Designing a minibinder against a peptidase

This site on a peptidase poses a mixed chemical problem. An exposed strand offers backbone hydrogen bonds, while aromatic and aliphatic side chains lie among acidic residues and arginines. A binder has to cover the nonpolar surface while accommodating charges of both signs.

Target sequence: MKYGFFDEKELQSPKDPYKSPFPHVVRDELLNLLNRIRREWGKPVLVNSGYRSPEYNATIPGAVPNSYHTKGMAADIRPDDPRLIPEFQDLCLEINADGGVGLYDAFVHVDVRGRHAFWDYRSRK

Starting binder, 73 residues: MPETPREQFKRMLRELHRLNRRIGIGRVAIEYDPKTGKVDVEHNGRVKADGVDLEDFLRQFPSARDLVAYLLQ

Predicted complex (target, then binder):
Amino acid sequence: MKYGFFDEKELQSPKDPYKSPFPHVVRDELLNLLNRIRREWGKPVLVNSGYRSPEYNATIPGAVPNSYHTKGMAADIRPDDPRLIPEFQDLCLEINADGGVGLYDAFVHVDVRGRHAFWDYRSRK
Amino acid sequence: MPETPREQFKRMLRELHRLNRRIGIGRVAIEYDPKTGKVDVEHNGRVKADGVDLEDFLRQFPSARDLVAYLLQ
Repeated sequence: MKYGFFDEKELQSPKDPYKSPFPHVVRDELLNLLNRIRREWGKPVLVNSGYRSPEYNATIPGAVPNSYHTKGMAADIRPDDPRLIPEFQDLCLEINADGGVGLYDAFVHVDVRGRHAFWDYRSRK
Repeated sequence: MPETPREQFKRMLRELHRLNRRIGIGRVAIEYDPKTGKVDVEHNGRVKADGVDLEDFLRQFPSARDLVAYLLQ
């Protein structure tokens, strides 16, 4: 099942044995954000992580227990062409300027927390 | 038409991201809560601004370069 541009299976990992409690796997606010990013990007947007059950989240190294992913409010996304990651990062910052945007080397974290949060955790020096 | 403080802040964040992509200043995190009007900044896990009013923050750091200079001192 697709919800706009995104397949149900990419919005929740098949490895997570606990199904999302949300009708569209993630909250509608996040789904609307992801579809807007995809539409404005004009190219495929891949989801590394979307909804995580609290139980599944606890198995992921480095994940915090109250992650916005467990609330259906966050996704880790990337362009299908990794050479375009800088341009994709620019777009996410522009579109989700009023929410959470985290920059990593190979993906972008976006969330709908309702306030500005920006972090840059890219590893280059 | 003058830029609002919120618009200036958003522009500074975009400038900061682009600058950090070029020069690499380490891990930076910035938060602004519209309910309180306050900005928080961390750099490499250390607090650099703790609940600073948005307009005061922008007065002290009118550009991403000004903020980066402060963070690297």

The binder meets the target mainly through its first helix and first strand. Each step mutates the best design so far and is compared with it. All structures and changes in binding are computed predictions rather than measurements.

1. Q: Binder loop residue G24 only grazes target R124. Is the prediction gain, loss or no change from G24A? A: Loss. The variant cannot be placed reliably on the target. Glycine allows backbone angles that alanine disfavours, and the loop may need that freedom. G24 stays.

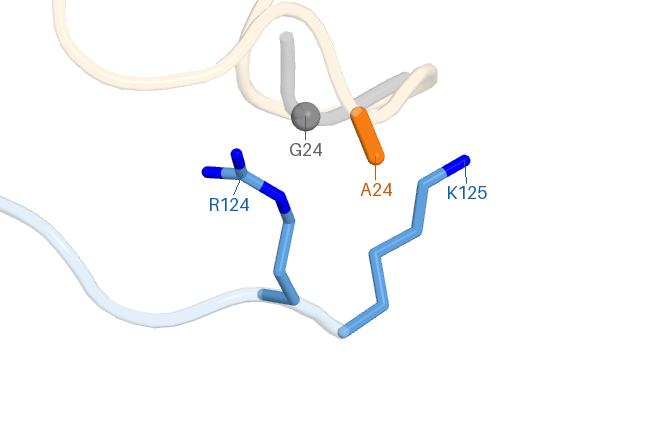
G24A beside target R124 and K125, with the old residue gray, the new one orange and the target's residues blue. In every panel, a dashed line is a polar contact in that particular model; the text follows the consensus of the predictions, so the two can differ.

2. Q: Y32, in the binder's first strand, shares a backbone hydrogen bond with target H116 and rests against it. Is Y32Q predicted to be favourable or unfavourable for binding? A: Unfavourable. The new contacts are uncertain. Glutamine offers the same backbone groups, so losing the aromatic ring is the likelier cause. Y32 stays.

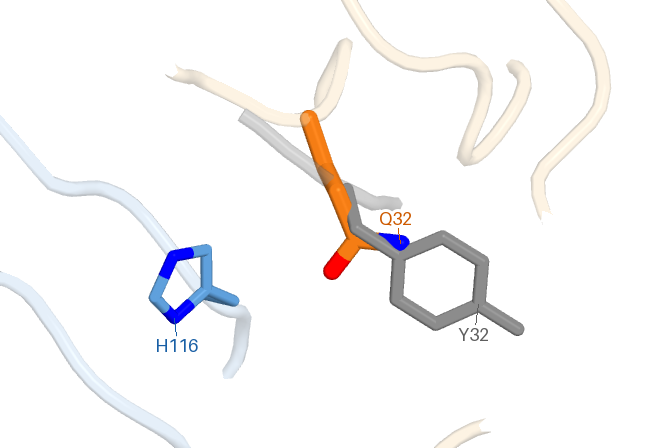
Y32Q with target H116.

3. Q: N20, on the binder's first helix, hydrogen-bonds to target D120. Does the N20Y variant lose predicted affinity? A: Yes, it does. No dependable binding geometry emerges. A bulky ring may fit poorly where a short amide reaches the carboxylate. N20 stays.

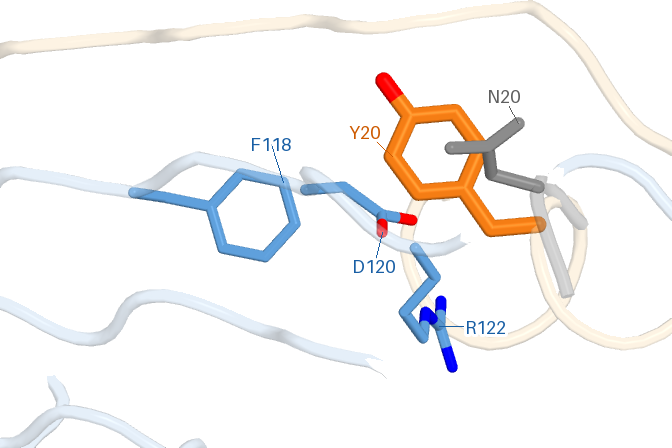
N20Y with target F118, D120 and R122.

4. Q: Binder strand residue V28 pairs its backbone with that of target D120. Is V28I expected to strengthen binding? A: Yes, likely. The backbone hydrogen bond persists, while binder A29 loses contact with target W119. These contacts do not explain the gain, though the larger branched side chain might improve packing within the binder. V28I is carried forward.

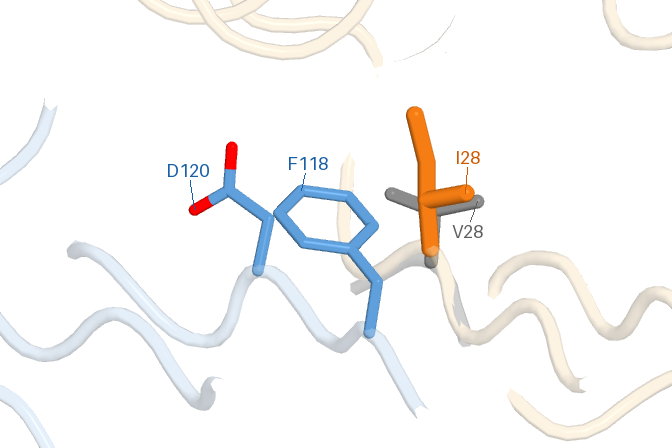
V28I with target F118 and D120.

5. Q: Binder N20 still hydrogen-bonds to target D120. Which direction does predicted binding move with N20Q? A: Sharply downward. The modelled complex is too uncertain to read. Glutamine keeps the amide but adds a methylene, suggesting that reach matters here. The mutation is dropped.

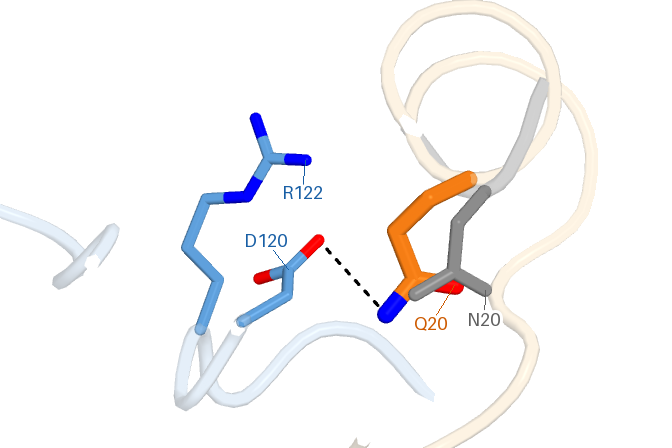
N20Q with target D120 and R122.

6. Q: Binder loop residue R27 lies against target Y121. Should we expect gain, loss or no change from R27I? A: A large loss. The variant has no trustworthy placement. Arginine can stretch along an aromatic face, which the shorter, branched isoleucine may be unable to do. R27 stays.

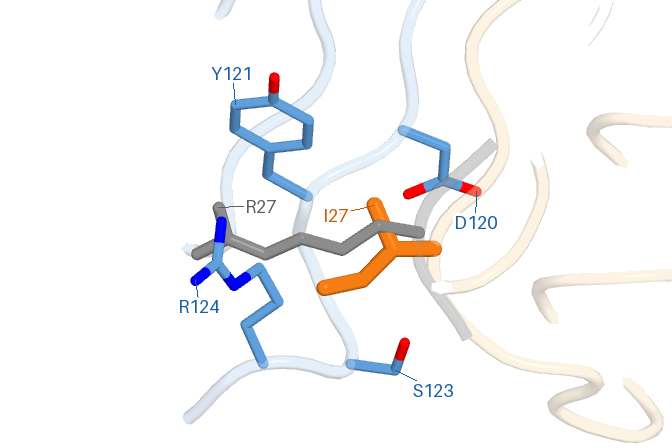
R27I with target D120, Y121, S123 and R124.

7. Q: On the binder's first helix, K10 touches target A97 and forms a salt bridge with D98. Binder H17 contacts target L93, L103 and F118, hydrogen-bonds to D90 and has a backbone hydrogen bond with R122. Are K10E and H17R together favourable or unfavourable for predicted binding? A: Strongly unfavourable. The resulting contacts are unclear. Glutamate may repel target D98, and arginine may crowd the nonpolar patch or repel target R122, but neither mutation can be blamed alone. Both are dropped.

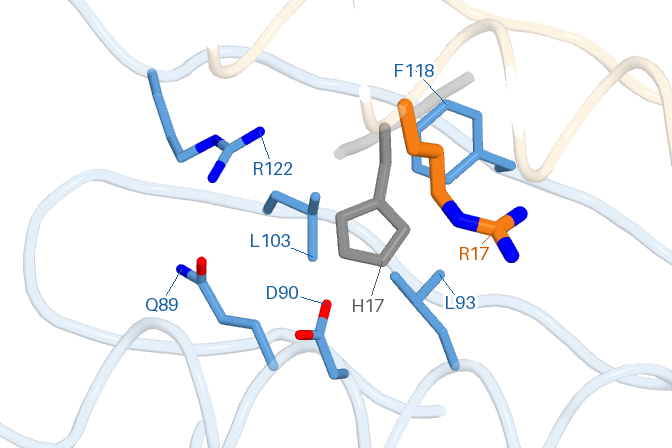
H17R with target D90, L93, L103, F118 and R122.

8. Q: N20D turns the binder amide that bonds to target D120 into a carboxylate. Does this variant lose computed affinity? A: Yes, affinity is predicted to fall. Its position on the target is unresolved. Aspartate is about the size of asparagine, so the likely trouble is a lost hydrogen-bond donor and a negative charge facing another. N20 stays.

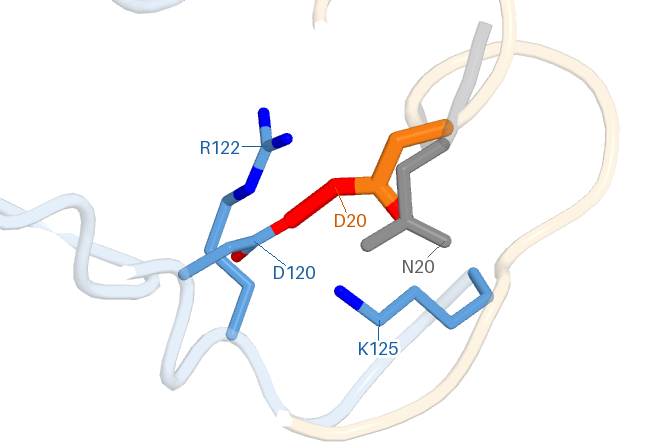
N20D with target D120, R122 and K125.

9. Q: Binder loop residue G26 makes only glancing contact with target D120. Is G26L likely to strengthen binding? A: No, it is predicted to weaken it greatly. No convincing complex results. Leucine may crowd the target or distort a turn that depends on glycine. G26 stays.

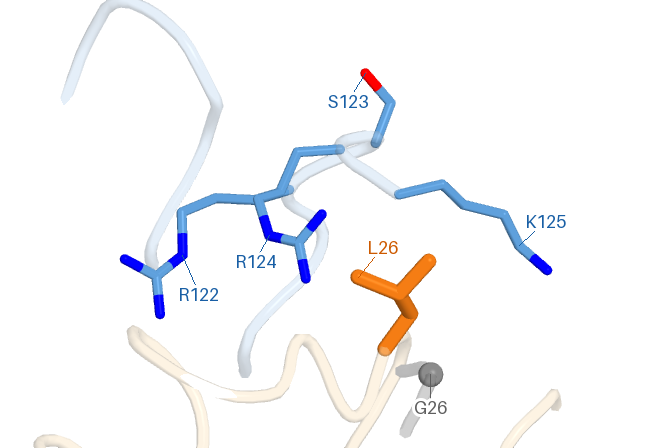
G26L with target R122, S123, R124 and K125.

10. Q: Binder strand residue E31 forms salt bridges with target R113 and R115 and touches A117. Which direction does modelled binding move with E31D? A: Downward. Aspartate keeps the bridge to target R115 but loses R113 and A117, probably because it is shorter. Binder A29 regains contact with target W119, apparently without making up the difference. E31 stays.

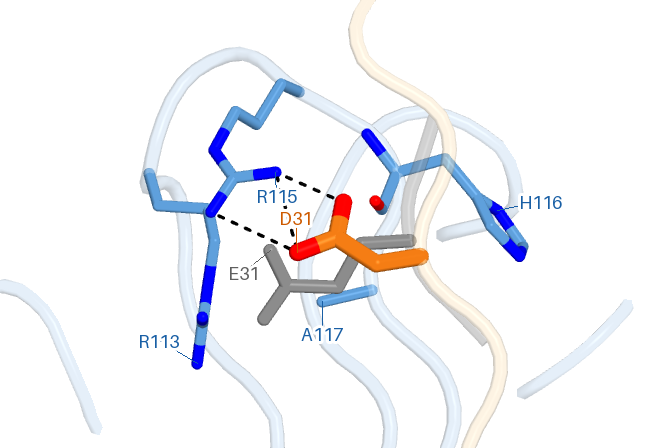
E31D with target R113, R115, H116 and A117.

11. Q: Binder H17 sits against target L93, L103 and F118, with hydrogen bonds to D90 and R122. Is the prediction gain, loss or no change from H17A? A: A large gain. Alanine retains the contact with target F118 and the backbone hydrogen bond with R122. Binder R14 now meets target E94, while binder E31 loses its bridge to target R113. A small side chain may let the helix settle better and avoid burying a polar ring. H17A is carried forward.

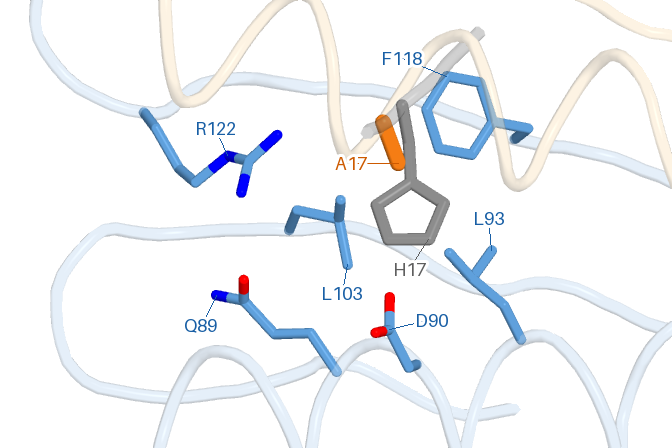
H17A with target D90, L93, L103, F118 and R122.

12. Q: L16, on the binder's first helix, just brushes target F118. Is L16K expected to be favourable or unfavourable for binding? A: Strongly unfavourable. The interface cannot be described with confidence. Leucine may support the binder's core or the nonpolar rim of the interface, where burying a charge would be costly. L16 stays.

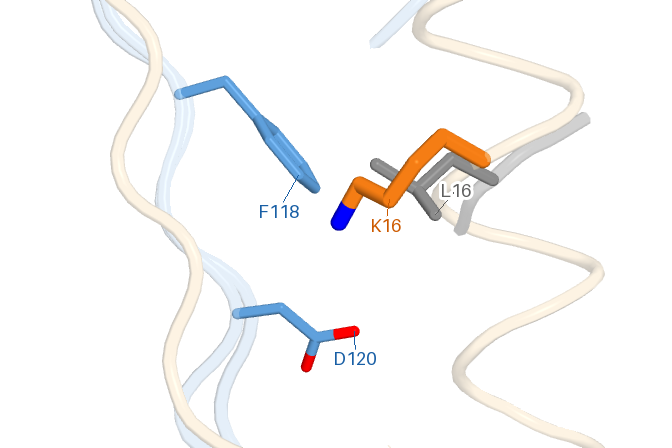
L16K with target F118 and D120.

13. Q: Binder loop residue I25 has marginal contact with target R124. Does the I25A variant lose affinity? A: No, predicted affinity is roughly preserved. Alanine makes no lasting contact with the target, suggesting that the larger side chain contributes little. Without a clear gain, the best design so far keeps I25.

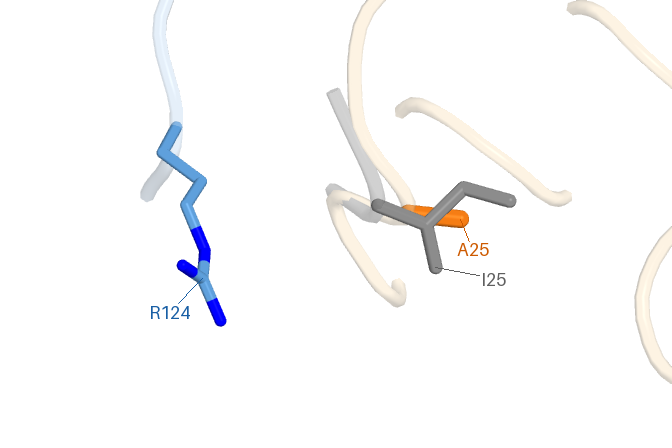
I25A with target R124.

14. Q: Binder M1, at the chain's start, has no steady partner. Binder helix residue R21 touches target P86 and the like-charged R122, and has a backbone hydrogen bond with target K125. Are M1S and R21Q together expected to strengthen binding? A: Yes, likely. Serine also lacks a partner. Glutamine keeps target P86 and R122 but loses K125, and binder R14 gains a salt bridge to target D90. Relief of charge repulsion is plausible, although the mutations are not tested separately. Both are carried forward.

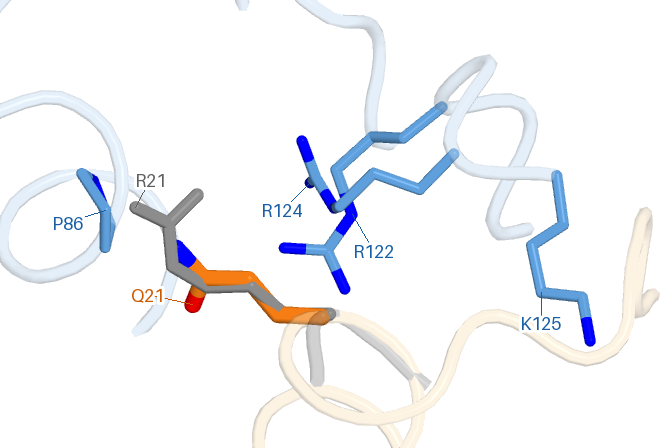
R21Q with target P86, R122, R124 and K125.

15. Q: Binder A17 touches target F118 and has a backbone hydrogen bond with R122, while binder I28 pairs with the backbone of target D120. Which direction does predicted binding move with the reversions A17H and I28V? A: Sharply downward. Histidine contacts target Q89, D90, L93 and L103 and hydrogen-bonds to R122, but loses F118. Valine keeps the backbone pairing. Binder A29 regains target W119, and binder Q21 loses target R122. The result agrees with steps 4 and 11, which suggest that histidine's bulk costs more, but this step cannot divide the blame. A17 and I28 stay.

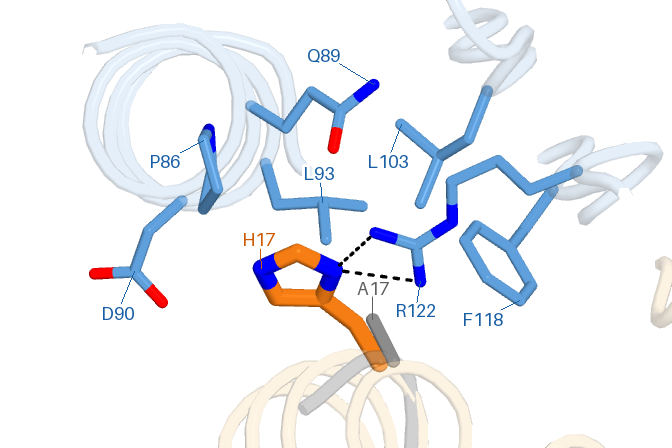
A17H with target Q89, D90, L93, L103, F118 and R122.

16. Q: Binder Q21 rests against target P86 and R122. Should we expect gain, loss or no change from Q21L? A: A large loss. No reliable arrangement of the complex emerges. A position beside a charged group may suit a neutral polar side chain better than a branched hydrocarbon. Q21 stays.

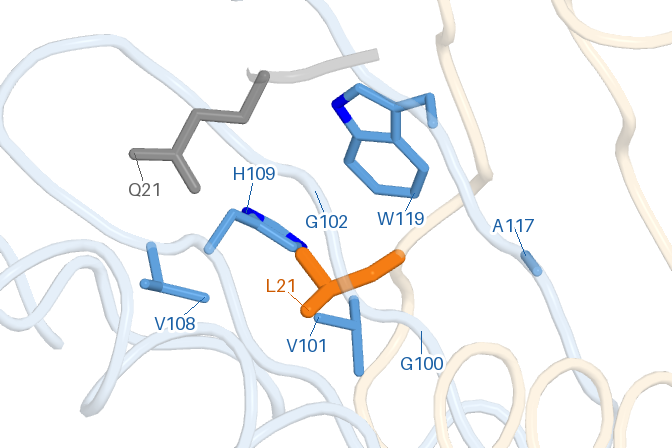
Q21L overlaid on the earlier design's pose, with target residues including V101, H109, A117 and W119.

The best design overall comes from step 14 and carries M1S, H17A, R21Q and V28I. It is predicted to bind far better than the start, and its interface is modelled with confidence.

Final sequence: SPETPREQFKRMLRELARLNQRIGIGRIAIEYDPKTGKVDVEHNGRVKADGVDLEDFLRQFPSARDLVAYLLQ

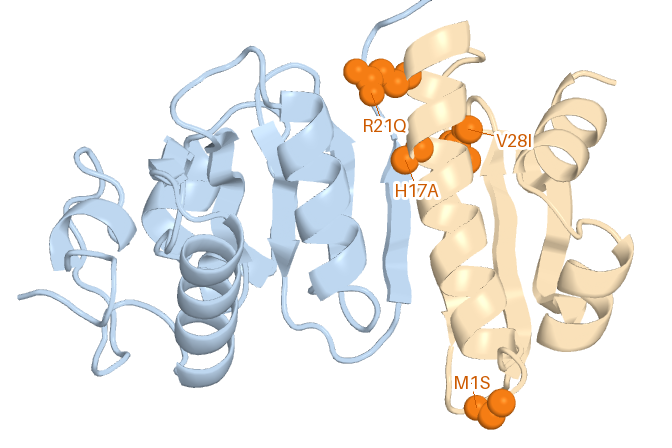
The final complex, with the target pale blue, the binder pale orange and the side chains that differ from the start as orange spheres.

The predictions favour a binder that pairs a strand with the target and lays a helix beside it. Binder I28, I30 and Y32 form backbone hydrogen bonds with target D120, F118 and H116, respectively. Along this stretch, the preferred side chains are arginine at 27 against target Y121, isoleucine at 28, the longer acid glutamate at 31 and an aromatic ring at 32.

On the helix, binder F9 and L13 cover target H116, and binder L13 and a small residue at 17 cover target F118. Binder position 20 favours asparagine, a short hydrogen-bond donor for target D120, and position 21 appears to suit a neutral amide. Positive side chains meet the target's acids: binder R6 and K10 with target D98, binder R14 with target D90 and E94, and binder R18 with target D90.

The predictions argue against enlarging the binder's glycines at 24 and 26, putting lysine at 16, adding bulk at 17, lengthening or acidifying residue 20, or placing leucine at 21. They also caution against judging a residue by its contacts alone, since alanine at 17 touches less of the target than histidine and fares much better.